Client: The target is an SCP2 domain-containing protein from Chloroflexota, with this sequence: MPIYQSDSQLYASFQELFGIIERHDPKASDALLKASLAITFVCSAPAAAITINARKAPVQLLYGATNLQPTIEVGLTADTLHCLLLGEMRLSKAIGADLVTLKGPVWKTMSLADLFHYAQQFYPGVLQAHGLPTTCPGLSRE

The starting design is a 90-residue minibinder: SLEKIKFMLFSAIWYLYLYVMDEGGDEEDLEKLKELRKAAEKAKNVKELKKYFDKFKEVAKEVAERYGEDYSEYLKKLIKKVDEEFKKNQ

Predicted structure:
Amino acid sequence: MPIYQSDSQLYASFQELFGIIERHDPKASDALLKASLAITFVCSAPAAAITINARKAPVQLLYGATNLQPTIEVGLTADTLHCLLLGEMRLSKAIGADLVTLKGPVWKTMSLADLFHYAQQFYPGVLQAHGLPTTCPGLSRE
Amino acid sequence: SLEKIKFMLFSAIWYLYLYVMDEGGDEEDLEKLKELRKAAEKAKNVKELKKYFDKFKEVAKEVAERYGEDYSEYLKKLIKKVDEEFKKNQ
């Protein structure tokens, strides 16, 4: 069974995570803003989309379908995104195993480094508060 | 085109950089890849860019010997695509 039962469950968790990160470090998104990036995570199981729009300050989070054309599109399952945010799956391995697909100038994803480091720190607490698994249970669990 | 080759080469350099970071990376390797990206970005023609691609392939070989074969299949595909794009610009 997928870790997230609905797109709303994923969105609520990500929204809280991002809010905590910004409160903790108001400069956490500066690399993204400097690079003027819009990045969309196109998820499946469940179908979902999260856009981080850093083309203008302040950074805007968009959920679901938008008219905004992202700089980079990242295709993955919600379970894969979960595992990446927890730091329990290495991105290079996920790409090599075809768990993640990328479209666009992918080298600019390096601007996400600070956000992902903070995500590893804060996401377990967010997940616990939302009654979701705090570890990466793997994609073949069901 | 020069720009298409650059995008593909930058993707290959990025993947190797990412892999080195994920493996607890040697700072020397990371710096080599950063400098190579900067030099390749400034390349003005296909011939100059090919020089940097050849240097990239040398770095990729050294890293593969250090970290093992699993990442190398994906990187081989990226390198093959770059090679093919150079051939289109003969």

Where do they meet?

Consultant: The site spans the target's Arg90 to Ala97 and Leu102 to Met110, mostly helix with some loop and strand. The binder's first helix lies across it, with Phe7 against target Pro105 and Trp107, Trp14 among hydrophobic side chains, and Asp22 beside target Arg90, Leu91 and Ser92. All structures and outcomes here are computed, not measured, so real binding may differ.

Client: What happens with phenylalanine in place of Leu18 and leucine in place of Tyr19 in the binder?

Consultant: This variant is predicted to be very harmful. In the parent sequence, meaning the best design so far, Leu18 rests against target Leu91 and Ser92, and Tyr19 against that same serine. The variant cannot be placed reliably on the target. A ring may be too bulky at position 18, but the two edits are not separated here.

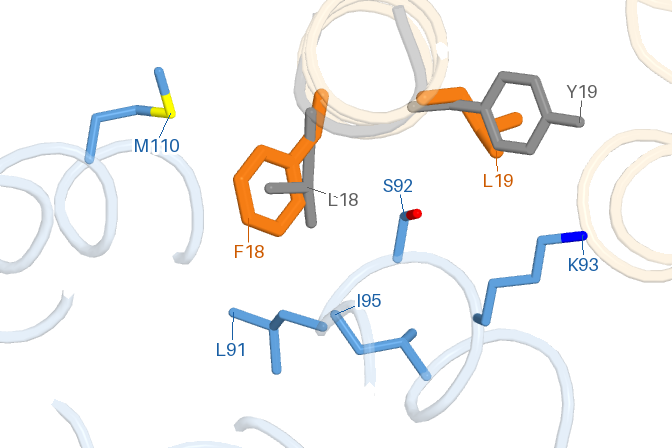
Phenylalanine in place of Leu18 and leucine in place of Tyr19, with old side chains gray, new ones orange, and target residues, including Leu91 and Ser92, blue. In every panel, a dashed line is a polar contact in that particular model; the description keeps to bonds found in a majority of the models.

Client: What about leucine in place of Phe7?

Consultant: That is predicted to destabilize the complex. Phe7 lies against the rings of target Pro105 and Trp107, whereas leucine keeps no consistent contact. Proline and tryptophan both pair well with a flat aromatic face, which is probably what leucine lacks.

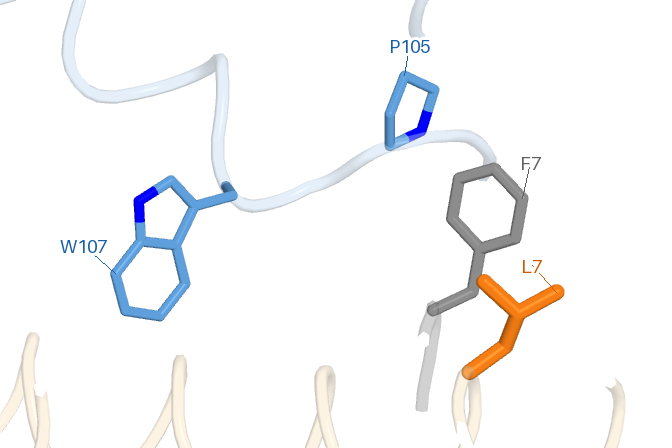
Leucine in place of Phe7, beside target Pro105 and Trp107.

Client: And leucine in place of Tyr17?

Consultant: The edit is predicted to be harmless, with no gain, so the parent sequence stays. Tyr17, on the first helix, leans on target Met110, which leucine only grazes. That contact seems to contribute little.

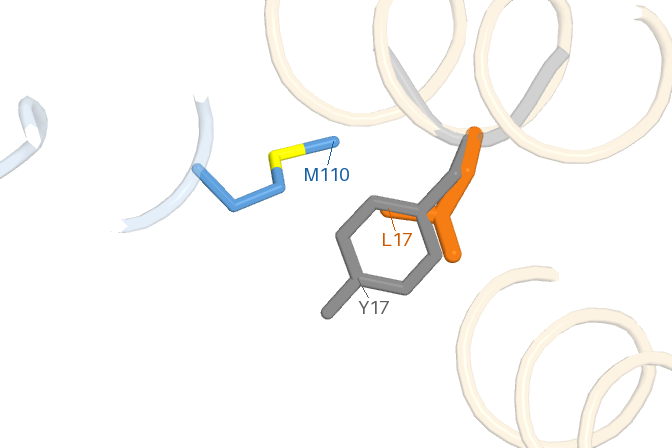
Leucine in place of Tyr17, beside target Met110.

Client: Suppose the binder has isoleucine in place of Phe7 and tryptophan in place of Asp70.

Consultant: Together they are predicted to be harmful. Isoleucine reaches target Trp107 but loses Pro105. On the binder's fourth helix, Asp70 has no lasting contact, and tryptophan merely brushes target Lys93 and Gly96. The missing ring at position 7 is a plausible cause, though either edit could contribute.

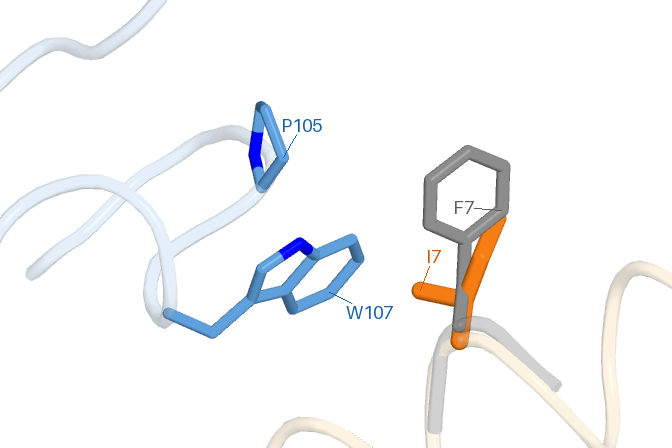
Isoleucine in place of Phe7, near target Pro105 and Trp107.

Client: How do glycine in place of Ser11 and proline in place of Asp22 fare?

Consultant: They are predicted to destabilize the complex severely. Ser11 only skims target Val106 and Trp107, but Asp22 hydrogen-bonds to target Arg90, the backbone of Leu91 and Ser92, and the Ser92 side chain. No dependable arrangement emerges for the variant. Proline cannot supply a carboxylate's bonds, and both new residues tend to weaken helices, so the first helix itself may suffer.

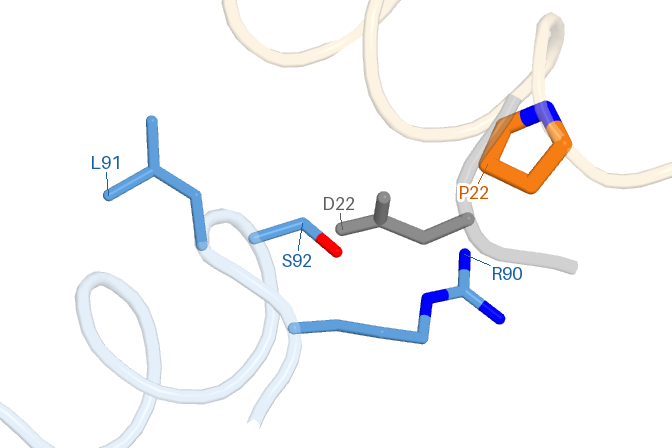
Proline in place of Asp22, near target Arg90, Leu91 and Ser92.

Client: What does methionine in place of Tyr19 do?

Consultant: It is predicted to be neutral, and is not carried forward. The tyrosine's contact with target Ser92 dwindles to a light touch, and binder Asp22 loses its hydrogen bond to the target's Leu91 backbone. Position 19 apparently has little need of a ring.

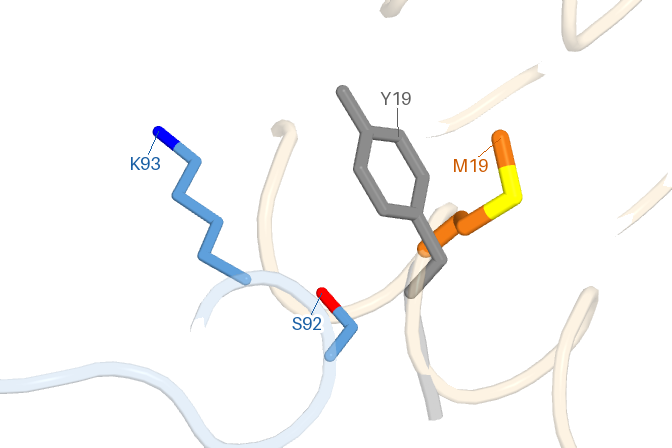
Methionine in place of Tyr19, with target Ser92 and Lys93.

Client: What of methionine in place of Trp14 with glutamine in place of Leu18?

Consultant: This pair is predicted to be highly harmful. Trp14 nestles among target Ile95, Leu102, Val106, Trp107 and Met110, with hydrogen bonds to the Val106 backbone and Thr109. The variant's position is too uncertain to assign contacts. Methionine probably fills that space poorly, and glutamine brings a polar amide to where leucine meets target Leu91, but their shares are unknown.

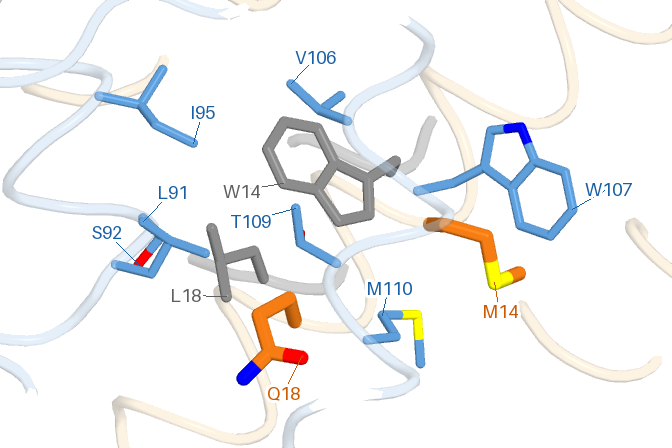
Methionine in place of Trp14 and glutamine in place of Leu18, among target residues including Leu91, Ile95, Val106 and Trp107.

Client: And combining leucine in place of Phe7 with leucine in place of Tyr17?

Consultant: The combination is predicted to destabilize the complex. Leu7 does meet target Trp107 here, but not Pro105, and Leu17 has no regular contact with target Met110. Judging by the single edits, position 7 is the likelier cause.

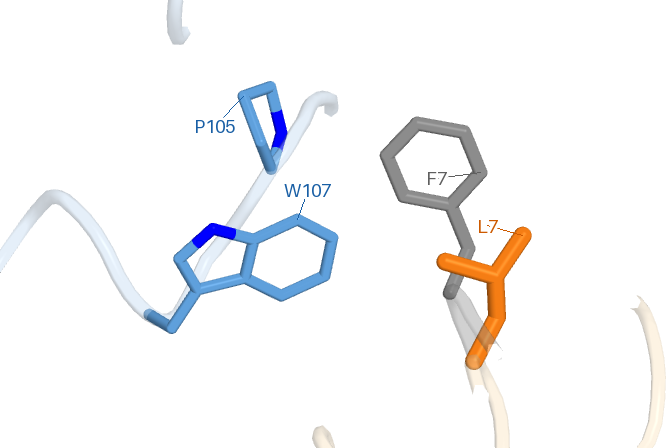
Leucine in place of Phe7, with target Pro105 and Trp107.

Client: What if there is asparagine in place of both Leu18 and Asp22?

Consultant: That variant is predicted to be very harmful, and it has no trustworthy placement on the target. Asparagine offers less hydrophobic surface than Leu18 to target Leu91, and lacks the charge that may help Asp22 hold the target backbone. Either loss, or both, could be responsible.

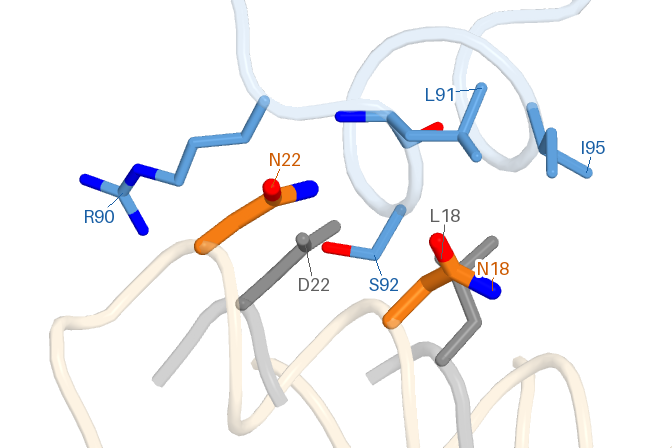
Asparagine in place of Leu18 and of Asp22, near target Arg90, Leu91, Ser92 and Ile95.

Client: How about methionine in place of Phe7 and tyrosine in place of Asp22?

Consultant: These edits are predicted to destabilize the complex greatly. They alter both ends of the binding helix, removing the ring beside target Pro105 and the carboxylate beside target Ser92. Where the variant sits is unclear, so a poor fit for the bulky tyrosine is only one possibility.

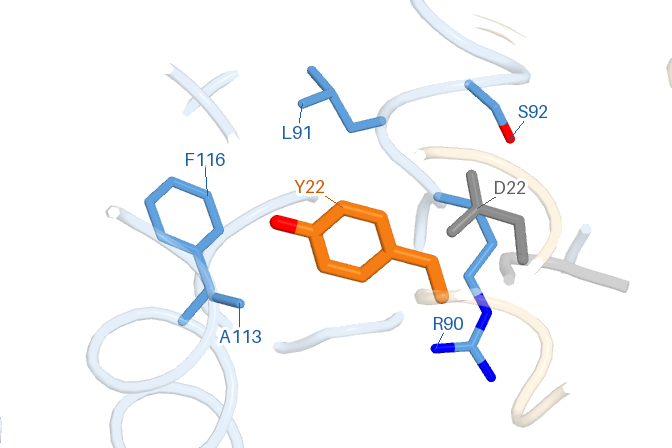
Tyrosine in place of Asp22, with target Arg90, Leu91, Ser92, Ala113 and Phe116.

Client: What comes of leucine in place of Ser11?

Consultant: It is predicted to be harmful. Leucine presses against target Val106, which serine hardly reaches, and binder Ile13 and Tyr17 gain contact with target Trp107. However, binder Phe7 and Phe10 both lose that tryptophan. The larger side chain seems to rearrange its neighbours' packing, so a local gain can cost more elsewhere.

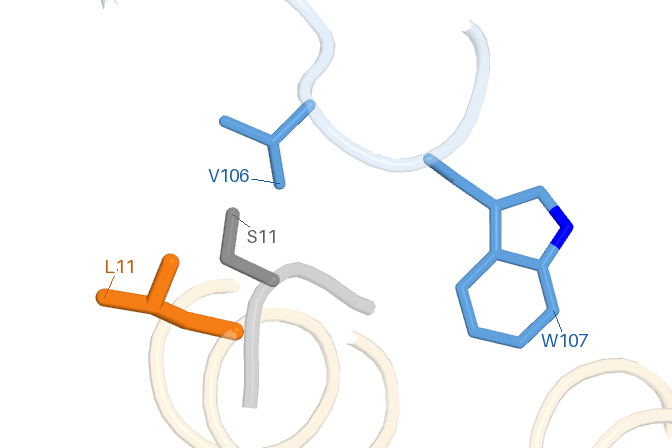
Leucine in place of Ser11, beside target Val106 and Trp107.

Client: And glutamate in place of Asp22?

Consultant: This edit is predicted to stabilize the complex, and it enters the parent sequence. Glutamate keeps the hydrogen bonds to target Ser92 and the Leu91 and Ser92 backbone, still lies against Arg90, and adds packing against Leu91. The backbone hydrogen bond with target Arg90 goes, as does the bond from binder Trp14 to target Val106. The extra methylene may let the carboxylate sit more comfortably while covering hydrophobic surface.

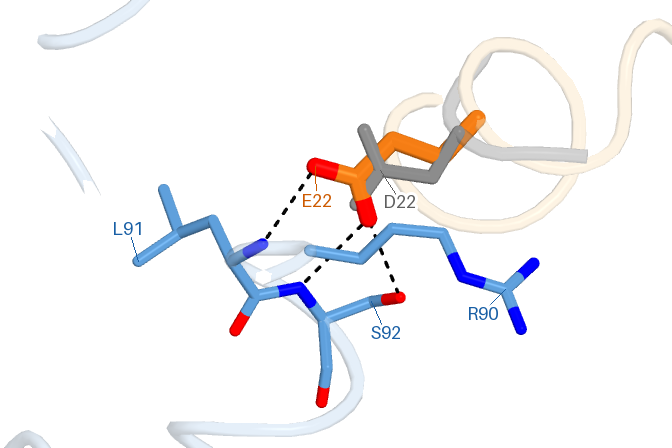
Glutamate in place of Asp22, beside target Arg90, Leu91 and Ser92.

Client: What about lysine in place of Phe10 and valine in place of Tyr71?

Consultant: The pair is predicted to be helpful, and both are carried forward. Lysine lies against target Trp107 as phenylalanine does, while neither residue at position 71, on the fourth helix, holds a consistent contact. Binder Trp14 regains its bond to the target's Val106 backbone, and binder Asp70 forms a salt bridge with target Lys93. A positive charge can suit a tryptophan ring, but neither edit can be credited alone.

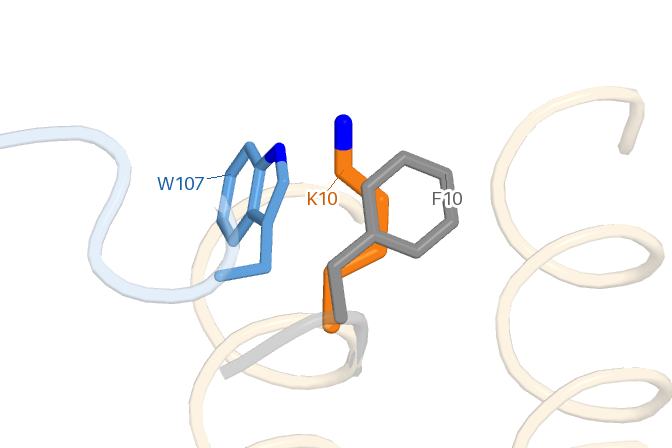
Lysine in place of Phe10, next to target Trp107.

Client: How does methionine in place of Tyr15 compare with that parent sequence?

Consultant: It is predicted to destabilize the complex markedly. Tyr15, on the first helix, touches target Ser92 and Ile95 and hydrogen-bonds to the Ser92 backbone. Methionine retains only Ile95, and binder Trp14 loses its bond to target Val106. Hydrophobic contact alone appears insufficient here.

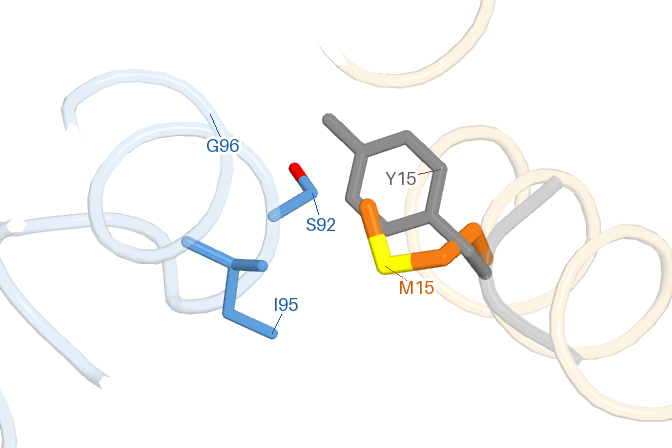
Methionine in place of Tyr15, near target Ser92, Ile95 and Gly96.

Client: And glutamate in place of Tyr15?

Consultant: That too is predicted to be very harmful. Glutamate scarcely reaches target Ile95 and makes no bond to Ser92. Binder Trp14 again loses its bond to target Val106, and binder Tyr74 comes away from target Ile95. Both variants suggest that this position needs tyrosine's combination of a ring and a hydrogen-bond donor.

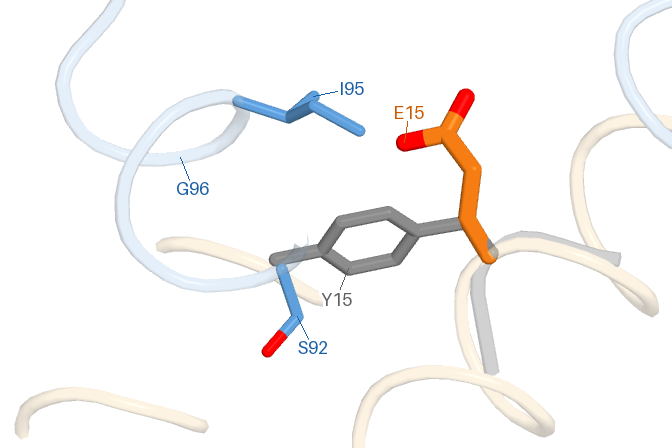
Glutamate in place of Tyr15, with target Ser92, Ile95 and Gly96.

Client: Suppose there is alanine in place of Tyr19 and histidine in place of Arg37.

Consultant: This variant is predicted to stabilize the complex and becomes the parent sequence. Alanine has only glancing contact with target Ser92, while histidine, on the second helix, meets target Trp107 as arginine does. Binder Glu22 gains a backbone hydrogen bond with target Arg90, and binder Val71 settles against target Ser92, though the salt bridge from binder Asp70 is lost. Trimming position 19 may let its neighbours approach, but the histidine could also matter.

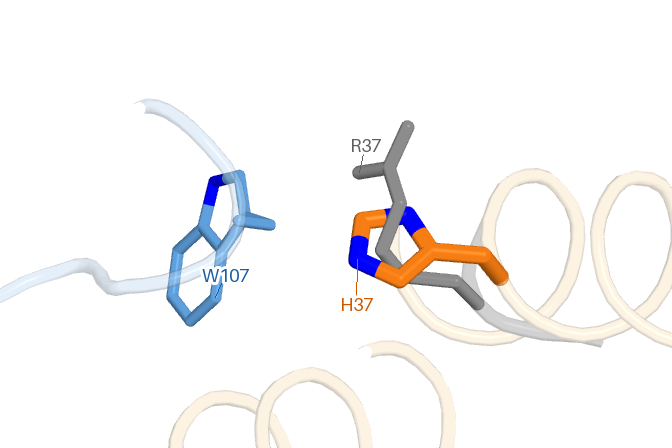
Histidine in place of Arg37, beside target Trp107.

Client: What does phenylalanine in place of His37 do?

Consultant: It is predicted to be harmless but no improvement, so histidine stays. Both rings rest against target Trp107, which suggests that this contact does not depend on histidine's polar atoms.

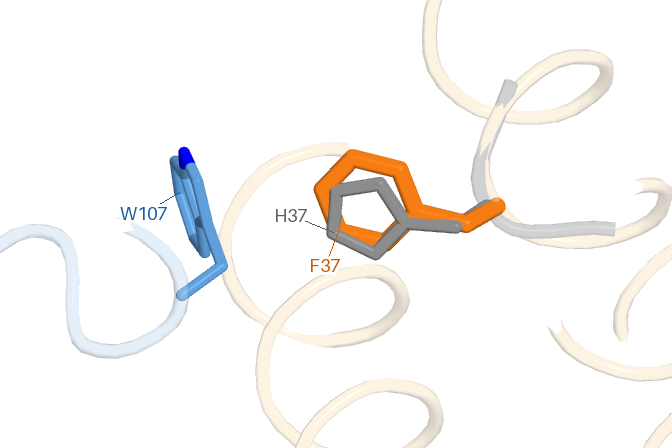
Phenylalanine in place of His37, next to target Trp107.

Client: How about tyrosine in place of Phe7?

Consultant: The edit is predicted to leave the complex about as stable, and is not kept. Tyrosine preserves the contacts with target Pro105 and Trp107, and hydrogen-bonds to the backbone of target Gly104, which Phe7 touches in the current parent sequence. The ring seems to be what counts, with no evident benefit from the hydroxyl.

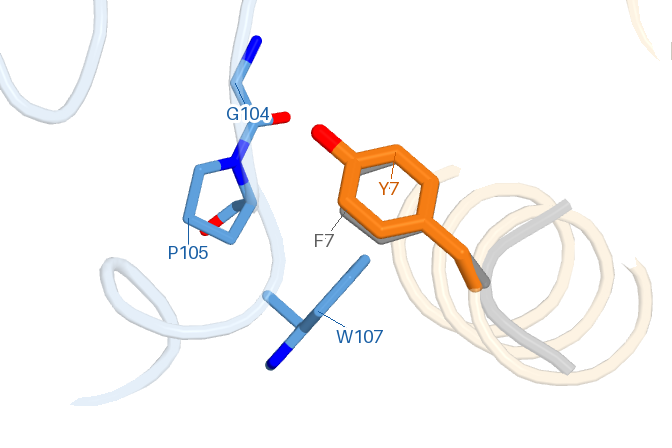
Tyrosine in place of Phe7, near target Gly104, Pro105 and Trp107.

Client: Which design comes out best overall?

Consultant: It is this one: SLEKIKFMLKSAIWYLYLAVMEEGGDEEDLEKLKELHKAAEKAKNVKELKKYFDKFKEVAKEVAERYGEDVSEYLKKLIKKVDEEFKKNQ

It carries lysine in place of Phe10, alanine in place of Tyr19, glutamate in place of Asp22, histidine in place of Arg37 and valine in place of Tyr71. Together these are predicted to stabilize the complex greatly relative to the start, and the interface is modelled with confidence.

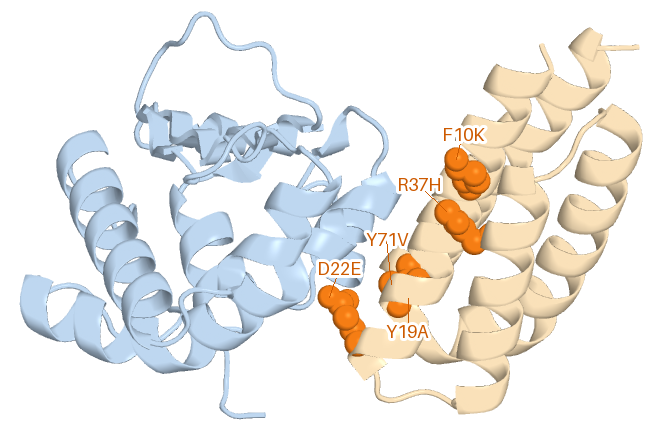
The whole final complex, with the target pale blue, the binder pale orange, and side chains that differ from the start as orange spheres.

Client: So what does this target want from a binder?

Consultant: The predictions favor a helix with an aromatic ring at position 7 for target Pro105 and Trp107, tyrosine at 15 for target Ser92 and Ile95, and a carboxylate at 22, preferably glutamate, for the target's Leu91 and Ser92 backbone. They also favor keeping binder Trp14 in its hydrophobic hollow and Leu18 against target Leu91, although the evidence for those comes only from paired edits.

Binder positions 17, 19 and 37 appear more tolerant, and lysine at 10 with valine at 71 is favored as a pair. The predictions argue against aliphatic side chains at 7, leucine's bulk at 11 and the loss of tyrosine at 15. Less certainly, they disfavor polar residues at 18, uncharged ones at 22, and glycine or proline within the binding helix.